A nanobody against a Catenulispora immunity protein

The target was an Immunity protein 35 domain-containing protein from Catenulispora sp., and the sequence used may represent just one of its domains.

Target sequence: MPLETALPLDPAAPAAVLPPGAERESVLSYLRSAAQILITTAKAPDVFAAEAGDIVPMGLRSDGAWVWTDAHGYYLDRYGIVTDQAFLEHIRRREYVCAQLDTEACAAVLDQFYTAGEAI

The binder was a nanobody (VHH) of 121 residues.

Starting sequence: QVQLVESGGGLVQAGDSLRLSCAASGLTSRIHRMGWFRQAPGREREFVASINDGGTTSYGTDSVKGRFAISRDNAKNTMYLQMNSLKPEDTAVYYCAAIVLDEDGLFYAYWGQGTQVTVSS

Predicted structure:
Amino acid sequence: MPLETALPLDPAAPAAVLPPGAERESVLSYLRSAAQILITTAKAPDVFAAEAGDIVPMGLRSDGAWVWTDAHGYYLDRYGIVTDQAFLEHIRRREYVCAQLDTEACAAVLDQFYTAGEAI
Amino acid sequence: QVQLVESGGGLVQAGDSLRLSCAASGLTSRIHRMGWFRQAPGREREFVASINDGGTTSYGTDSVKGRFAISRDNAKNTMYLQMNSLKPEDTAVYYCAAIVLDEDGLFYAYWGQGTQVTVSS
Repeated sequence: MPLETALPLDPAAPAAVLPPGAERESVLSYLRSAAQILITTAKAPDVFAAEAGDIVPMGLRSDGAWVWTDAHGYYLDRYGIVTDQAFLEHIRRREYVCAQLDTEACAAVLDQFYTAGEAI
Repeated sequence: QVQLVESGGGLVQAGDSLRLSCAASGLTSRIHRMGWFRQAPGREREFVASINDGGTTSYGTDSVKGRFAISRDNAKNTMYLQMNSLKPEDTAVYYCAAIVLDEDGLFYAYWGQGTQVTVSS
């Protein structure tokens, strides 16, 4: 199965915003309930509040079809921002039900992610 | 605690070769994957190459493919990056990274401090 990676925030591009409400909460729950396929203490600056320092979490998560970072949840939670419209459509097609991965599935996704040449 | 230490960087001329090493210590578990990243001033960190515990390799851009070779000694927990035909655009701080599977089945990422590679024309 091809593995997709959600696009990171591009501060130079227009960003779609999910308004407060049921869909934002469902997407946020989806993003945050998925298996952590890679844990790290590394953090990035918030592109809209760089003076706050490195506060954006960068762990990797997956539902088996997509990989994203905890930054996606951070920007959705704090700003309502959705950085990848194809990823949002994927979550919608899943009806906001996130597939859960065991350790073996996490290892497989992680290996596929890095074999495809994706970078954290 | 896991530590990664890079070595082998330096100042060289265009066309020269360098071999970077990354030694891992403080491990209680097997390293699942190791890789090299680089960062030039004012640019984002860029993936260079990785190798898993089975020896499968991956390379970032076509510009490094064919000039760089990653290898790994699992018994020594050491990874190498052979860099041939170096160009000024390869100038960067090179970081090693490792993904370690702990006893509880969780994957953790660790980073080295980086080693400077400078290629003058």

Residues are numbered sequentially along each chain, without an antibody numbering scheme. The site comprised a target strand running from Ile37 to Ile39, a helical face bearing Ala107, Leu110, Asp111 and Tyr114, and the C-terminal tail. At the outset, the nanobody's CDR3 paired with the strand through backbone hydrogen bonds, CDR1 met the helix, and two framework phenylalanines lay against the tail.

All structures and rankings here were computed, and none was tested by experiment. Each design was made by mutating the nanobody in the best design so far, called the parent, and was compared with that parent.

1. Phe107 in CDR3 was changed to His. The phenylalanine had packed against the target's Leu38, Cys106, Ala107 and Leu110, with its backbone hydrogen-bonded to Ile39. The design ranked about level with the parent, which was retained. Histidine kept the backbone bond and the Leu110 contact, but the pose shifted: binder Glu44 and Arg45 reached the target's Leu9 and Met58, while CDR1 lost its bonds to Asp111. These gains and losses may have roughly cancelled.

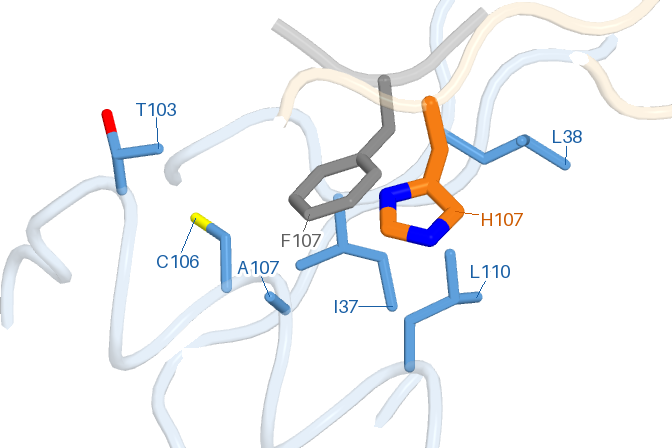
Phe107 to His beside the target's Leu38, Ala107 and Leu110, with the old side chain gray, the new one orange and target residues blue. Throughout, dashed lines are the polar contacts of just the one model drawn; a bond that most other predictions lack is treated as absent in the text.

2. Gly105, a CDR3 residue that only grazed the target's Thr103, became Pro. This ranked worse and was dropped. No reliable pose emerged, so there were no new contacts to interpret. Glycine permits backbone angles that most residues cannot adopt, and the loop may have needed that freedom.

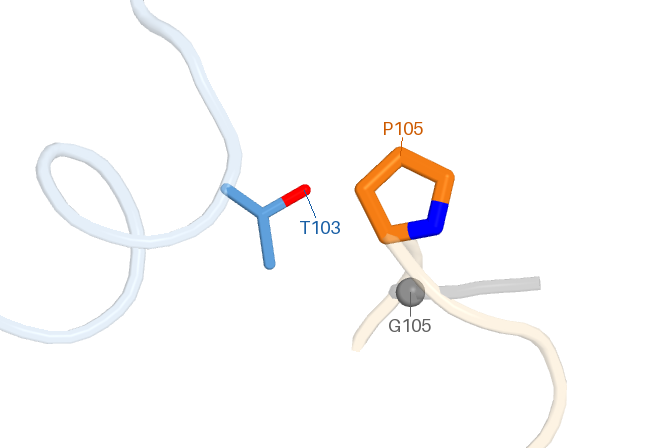
Gly105 to Pro, with the target's Thr103.

3. In CDR2, Ser58 was mutated to Asn. The serine had hydrogen-bonded to the backbone of the target's Tyr114 and Thr115. The mutation was predicted to be tolerated, with no real change in rank, and the parent stayed. Asparagine kept only the bond to Tyr114, suggesting that the second bond contributed little.

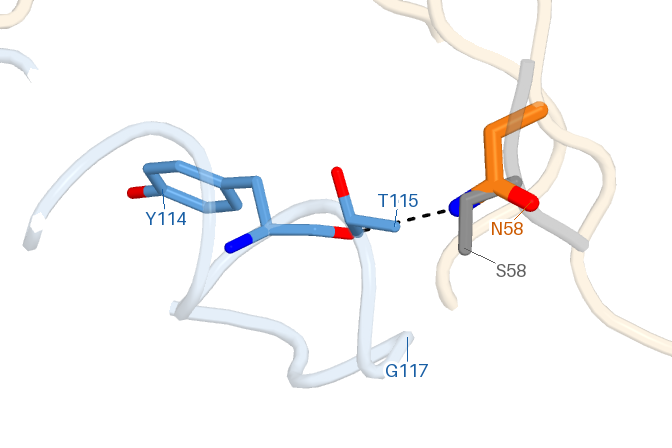
Ser58 to Asn, near the target's Tyr114, Thr115 and Gly117.

4. Ala97, at the base of CDR3 and without any steady target contact, was replaced by Lys. The design ranked better and became the parent. The lysine packed against the target's terminal Ile120 and hydrogen-bonded to its backbone. Its length and charged tip probably let it secure a chain end that alanine could not reach, outweighing a few contacts lost by binder Phe47, Ser58 and Phe107.

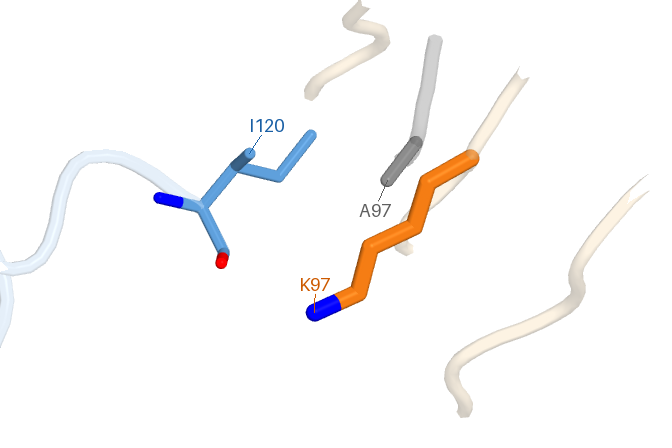
Ala97 to Lys, with the target's Ile120.

5. Two CDR3 mutations were combined, Lys97 to Ala and Tyr108 to Ser. The lysine had held the target's Ile120, and the tyrosine had rested on Ile39. The pair was predicted to be damaging and was discarded. The complex could not be modelled with confidence. Since the starting design had found a pose with Ala97, losing the ring at 108 may have added to the cost of removing the lysine.

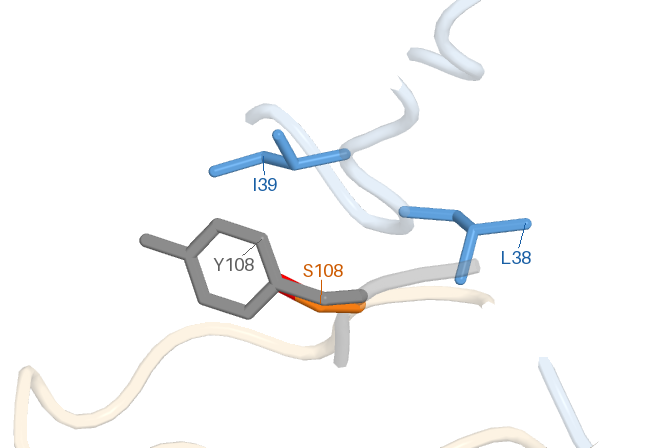
Tyr108 to Ser, beside the target's Leu38 and Ile39.

6. His32 to Tyr in CDR1 was paired with Phe107 to His. In this parent, His32 only brushed the target's Asp111, while Phe107 packed against Leu38, Ala107 and Leu110 and paired with the Ile39 backbone. The combination was predicted to be advantageous, and both mutations were carried forward. Tyr32 hydrogen-bonded to Asp111 and packed against Tyr114. His107 kept the old contacts except Leu38, and binder Phe47 gained one with the target's Glu118. Tyrosine was the likelier source of the gain, as His107 alone had been neutral earlier, although in a different background.

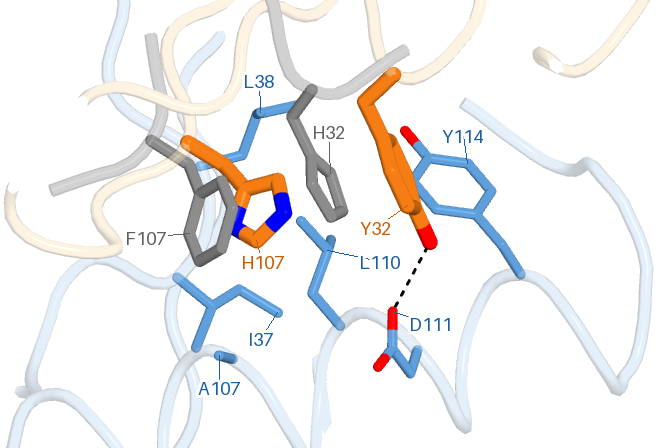
His32 to Tyr and Phe107 to His, with the target's Leu38, Ala107, Leu110, Asp111 and Tyr114.

7. Arg33 in CDR1 and Leu106 in CDR3 were both changed to Val. The arginine had packed against the target's Tyr114 and now formed a salt bridge with Glu118, while the leucine touched Ile39. This design ranked far worse and was set aside. Val33 contacted Tyr114 and Ile120, and Val106 still reached Ile39, but the salt bridge was gone, as was binder Phe47's contact with Glu118. Leaving that acidic residue without its partner was a plausible cause, though the two mutations were not separated.

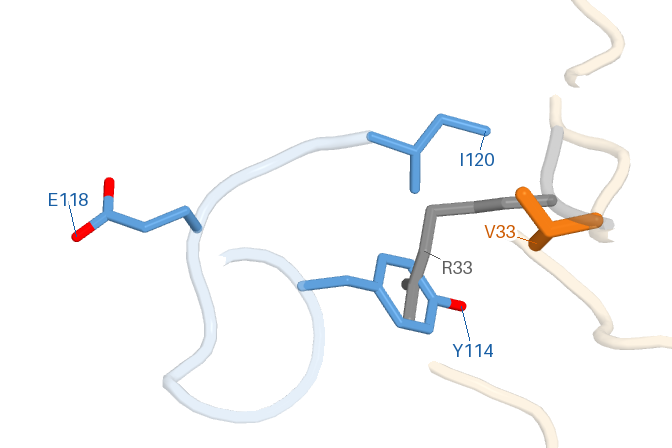
Arg33 to Val, with the target's Tyr114, Glu118 and Ile120.

8. Tyr32 to His and Arg33 to Tyr moved the tyrosine one place along CDR1. Tyr32 had bonded to the target's Asp111, Arg33 had paired with Glu118, and both had touched Tyr114. The result ranked worse, leaving the parent in place. Tyr33 took over the Asp111 bond and packed against Tyr114, His32 made no steady contact, and binder Glu44 bonded to the backbone of the target's Leu9. One residue now served where two had, and the missing salt bridge may also have mattered.

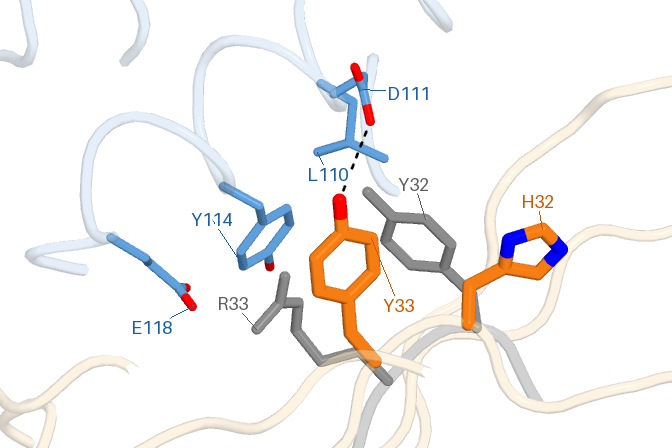
Tyr32 to His and Arg33 to Tyr, with the target's Leu110, Asp111, Tyr114 and Glu118.

9. Tyr32 to His was next combined with Tyr108 to Val. The first tyrosine had engaged the target's Asp111 and Tyr114, and the second Ile39. Together the mutations were predicted to be highly damaging, and neither was kept. His32 bonded to Asp111 but no longer packed against Tyr114, while Val108 still touched Ile39. Both side chains were smaller and probably buried less surface, but the contacts alone did not explain so large a fall.

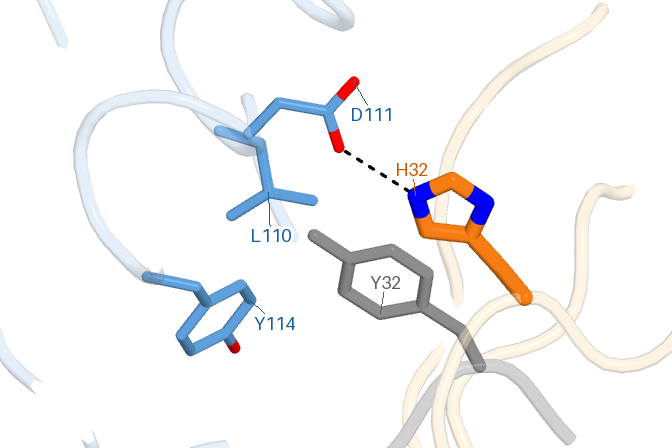
Tyr32 to His, near the target's Leu110, Asp111 and Tyr114.

10. His107 was mutated to Thr. The histidine had lain against the target's Ala107 and Leu110 while its backbone bonded to Ile39. The design ranked far worse and was not retained. Threonine preserved the backbone bond and touched Leu38 and Leu110, but lost Ala107, and binder Phe47 lost Glu118. Since phenylalanine and histidine had performed alike, a flat ring seemed to suit this spot between strand and helix better than a short, branched side chain.

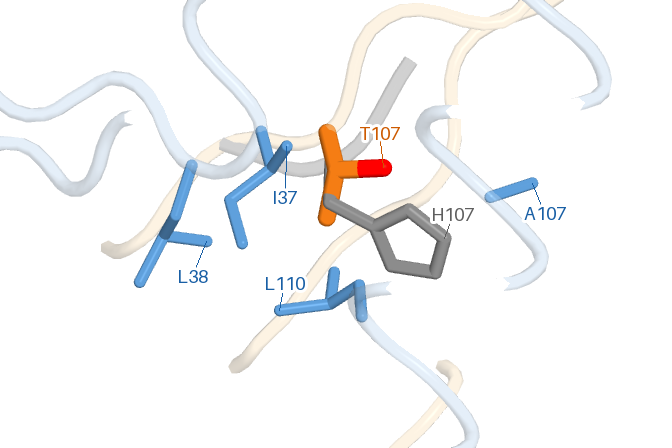
His107 to Thr, among the target's Ile37, Leu38, Ala107 and Leu110.

11. Tyr32 to Phe removed only the hydroxyl from a residue that bonded to the target's Asp111 and packed against Tyr114. It ranked worse, so the tyrosine stayed. Phenylalanine kept the Tyr114 contact but could not make the hydrogen bond, and binder Phe47 again lost Glu118. The hydroxyl therefore appeared to be useful, probably as a donor to the Asp111 carboxylate.

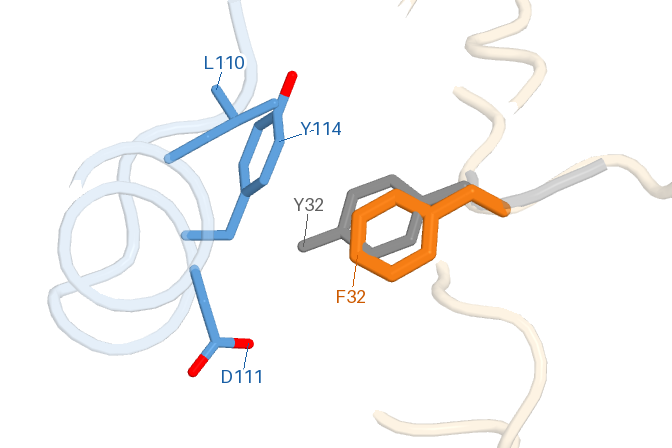
Tyr32 to Phe, with the target's Leu110, Asp111 and Tyr114.

12. Ile99 in CDR3, which packed against both Leu38 and Tyr114 of the target, became Phe. The prediction was that this would be severely damaging, and the parent was kept. The design had no dependable pose. The isoleucine had bridged strand and helix, and a larger, rigid ring may not have fitted between them.

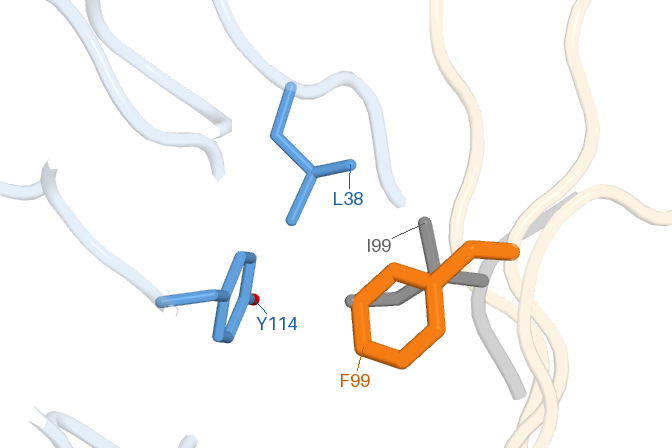
Ile99 to Phe, with the target's Leu38 and Tyr114.

13. Arg33 to Val was combined with Lys97 to Asn. The arginine had contacted the target's Tyr114 and Glu118, and the lysine had bonded to the Ile120 backbone. The design ranked worse and was dropped. In a shifted pose, both new residues packed against Tyr114, and Asn97 also hydrogen-bonded to it, as did the backbone of binder Gly35. Binder Phe37 moved from Ile120 to Tyr114, Phe47 lost Glu118, and Ala109 lost its bond to Thr40. Removing both long, basic side chains apparently released the target's tail, and the new helix contacts did not compensate.

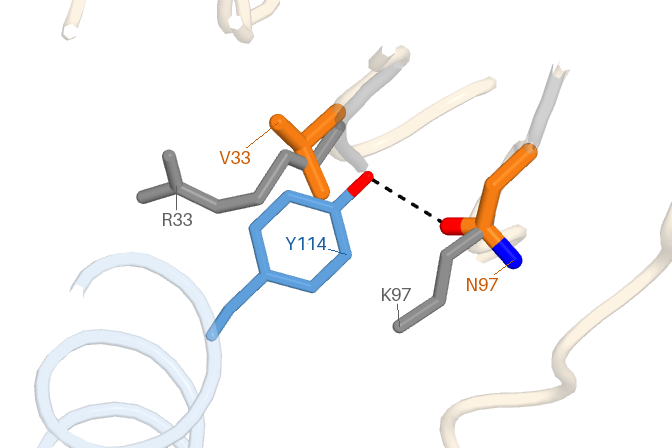
Arg33 to Val and Lys97 to Asn around the target's Tyr114, with the old binder overlaid on the new pose.

14. Tyr32 to Leu was made together with Gly105 to Val. The tyrosine had engaged the target's Asp111 and Tyr114, whereas the glycine scarcely met Thr103. This pair ranked far worse and was discarded. No trustworthy pose was found. Leucine lacked both ring and hydroxyl, and valine would restrict the CDR3 backbone, so either or both could have been responsible.

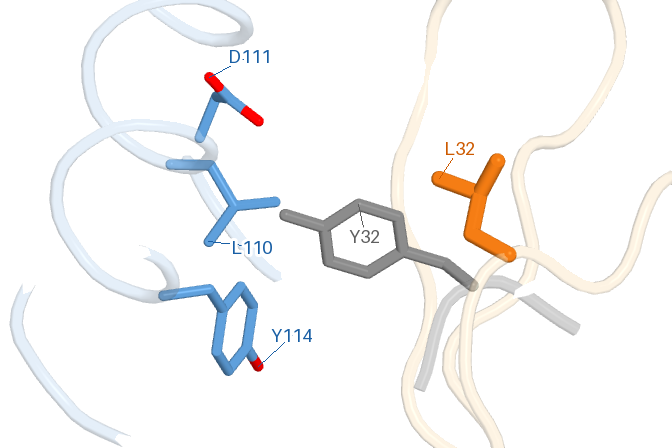
Tyr32 to Leu, beside the target's Leu110, Asp111 and Tyr114.

15. Ala109 in CDR3 was changed to Leu. The alanine had touched the target's Leu38, and its backbone had bonded to Ile39 and Thr40. The design ranked far better and became the parent. Leucine kept all of these contacts and added packing against Thr40 and Ile120. Elsewhere, binder Lys97 gained a salt bridge with Glu118, Tyr32 reached Leu110, and Phe37 touched Ala119. The larger aliphatic side chain probably filled a gap between the target's strand and tail, helping the neighboring contacts settle.

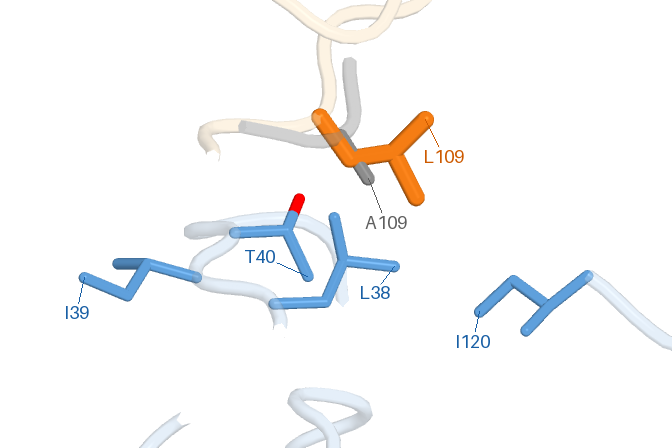
Ala109 to Leu, among the target's Leu38, Ile39, Thr40 and Ile120.

16. Arg33 to Phe was paired with Tyr108 to Trp. The arginine had packed against the target's Tyr114 and formed the salt bridge with Glu118, and the tyrosine had rested on Ile39. The combination was predicted to be strongly damaging and was not kept. The new rings still touched Tyr114 and Ile39, respectively, but Phe33 offered no salt bridge. Binder Tyr32 also lost Tyr114, and Phe37 lost Glu118 and Ile120. Lost charge and added bulk may both have unsettled the interface.

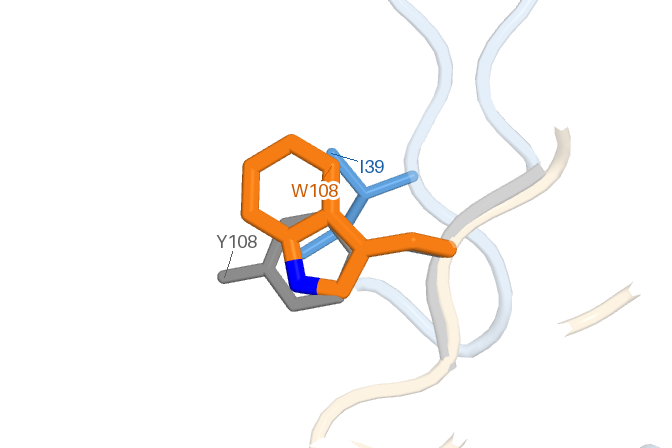
Tyr108 to Trp, with the target's Ile39.

17. Tyr32 to His was tried on its own. In this parent the tyrosine packed against the target's Leu110 and Tyr114 and bonded to Asp111. The design ranked worse, and the parent stood. Histidine made only glancing contact with Asp111. It was probably too short to bond and pack at once, which supported the view that Tyr32 had contributed to the gain in design 6.

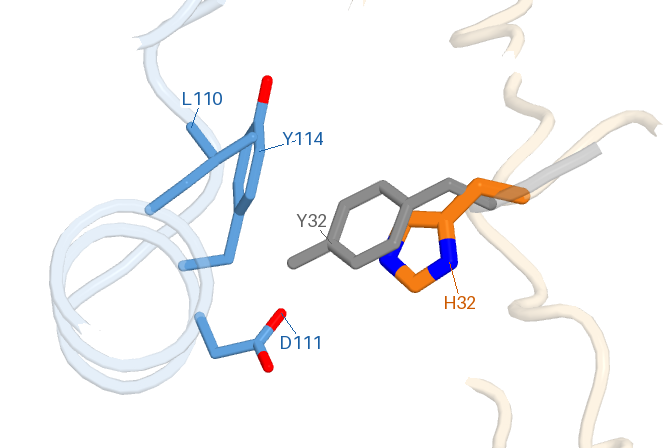
Tyr32 to His, with the target's Leu110, Asp111 and Tyr114.

18. Ser50 to Met in CDR2 was combined with Gly105 to Tyr. The serine had hydrogen-bonded to the target's Glu118, and the glycine lay at the fringe of Thr103. The mutations were predicted to be damaging and were dropped. Met50 merely packed against Glu118, Tyr105 still made little contact with Thr103, and binder Tyr32 lost Leu110. Depriving the carboxylate of a donor could explain the result, as could replacing the flexible glycine.

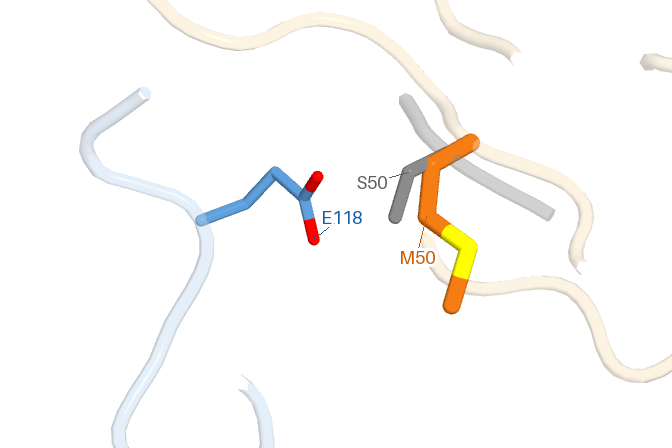
Ser50 to Met, with the target's Glu118.

The best overall was design 15, carrying His32 to Tyr, Ala97 to Lys, Phe107 to His and Ala109 to Leu. It ranked far better than the starting nanobody, and its interface was predicted with confidence.

Final sequence: QVQLVESGGGLVQAGDSLRLSCAASGLTSRIYRMGWFRQAPGREREFVASINDGGTTSYGTDSVKGRFAISRDNAKNTMYLQMNSLKPEDTAVYYCKAIVLDEDGLHYLYWGQGTQVTVSS

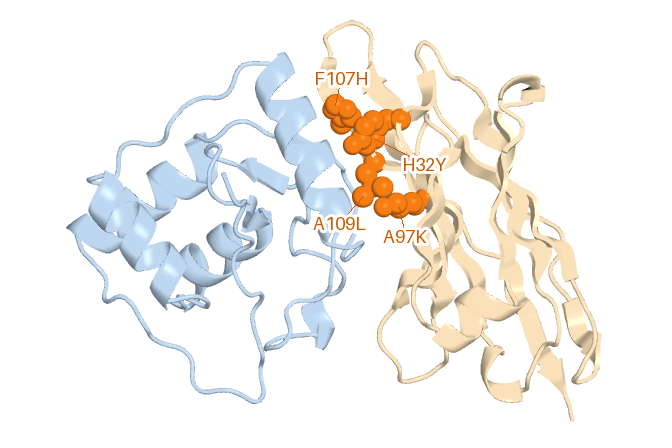
The whole final complex, with the target pale blue, the binder pale orange and side chains that differ from the start shown as orange spheres.

The predictions favored a binder that held the target's strand, helix and tail together. Along the strand, that meant backbone pairing with Ile39 from binder positions 107 and 109, a ring such as His or Phe at 107, and the snug Ile99 between the target's Leu38 and Tyr114. Leucine at 109, reaching from the strand to the target's Ile120, was strongly favored over alanine. On the helix, the preferred residue at binder position 32 was tyrosine, with a ring for the target's Leu110 and Tyr114 and a hydroxyl for Asp111. At the tail, the models favored long, basic side chains and a small donor around the target's Glu118, supplied by Arg33, Lys97 and Ser50. Lys97 also held the terminal Ile120, while framework Phe37 and Phe47 packed alongside. Binder position 58 accepted either Ser or Asn.

The predictions argued against Phe at binder position 99, Thr at 107, Pro at 105, and His or Phe at 32. Every design that replaced Arg33, Ser50, Leu106 or Tyr108 also ranked worse, but each carried a second mutation, so the case for keeping those residues was less certain.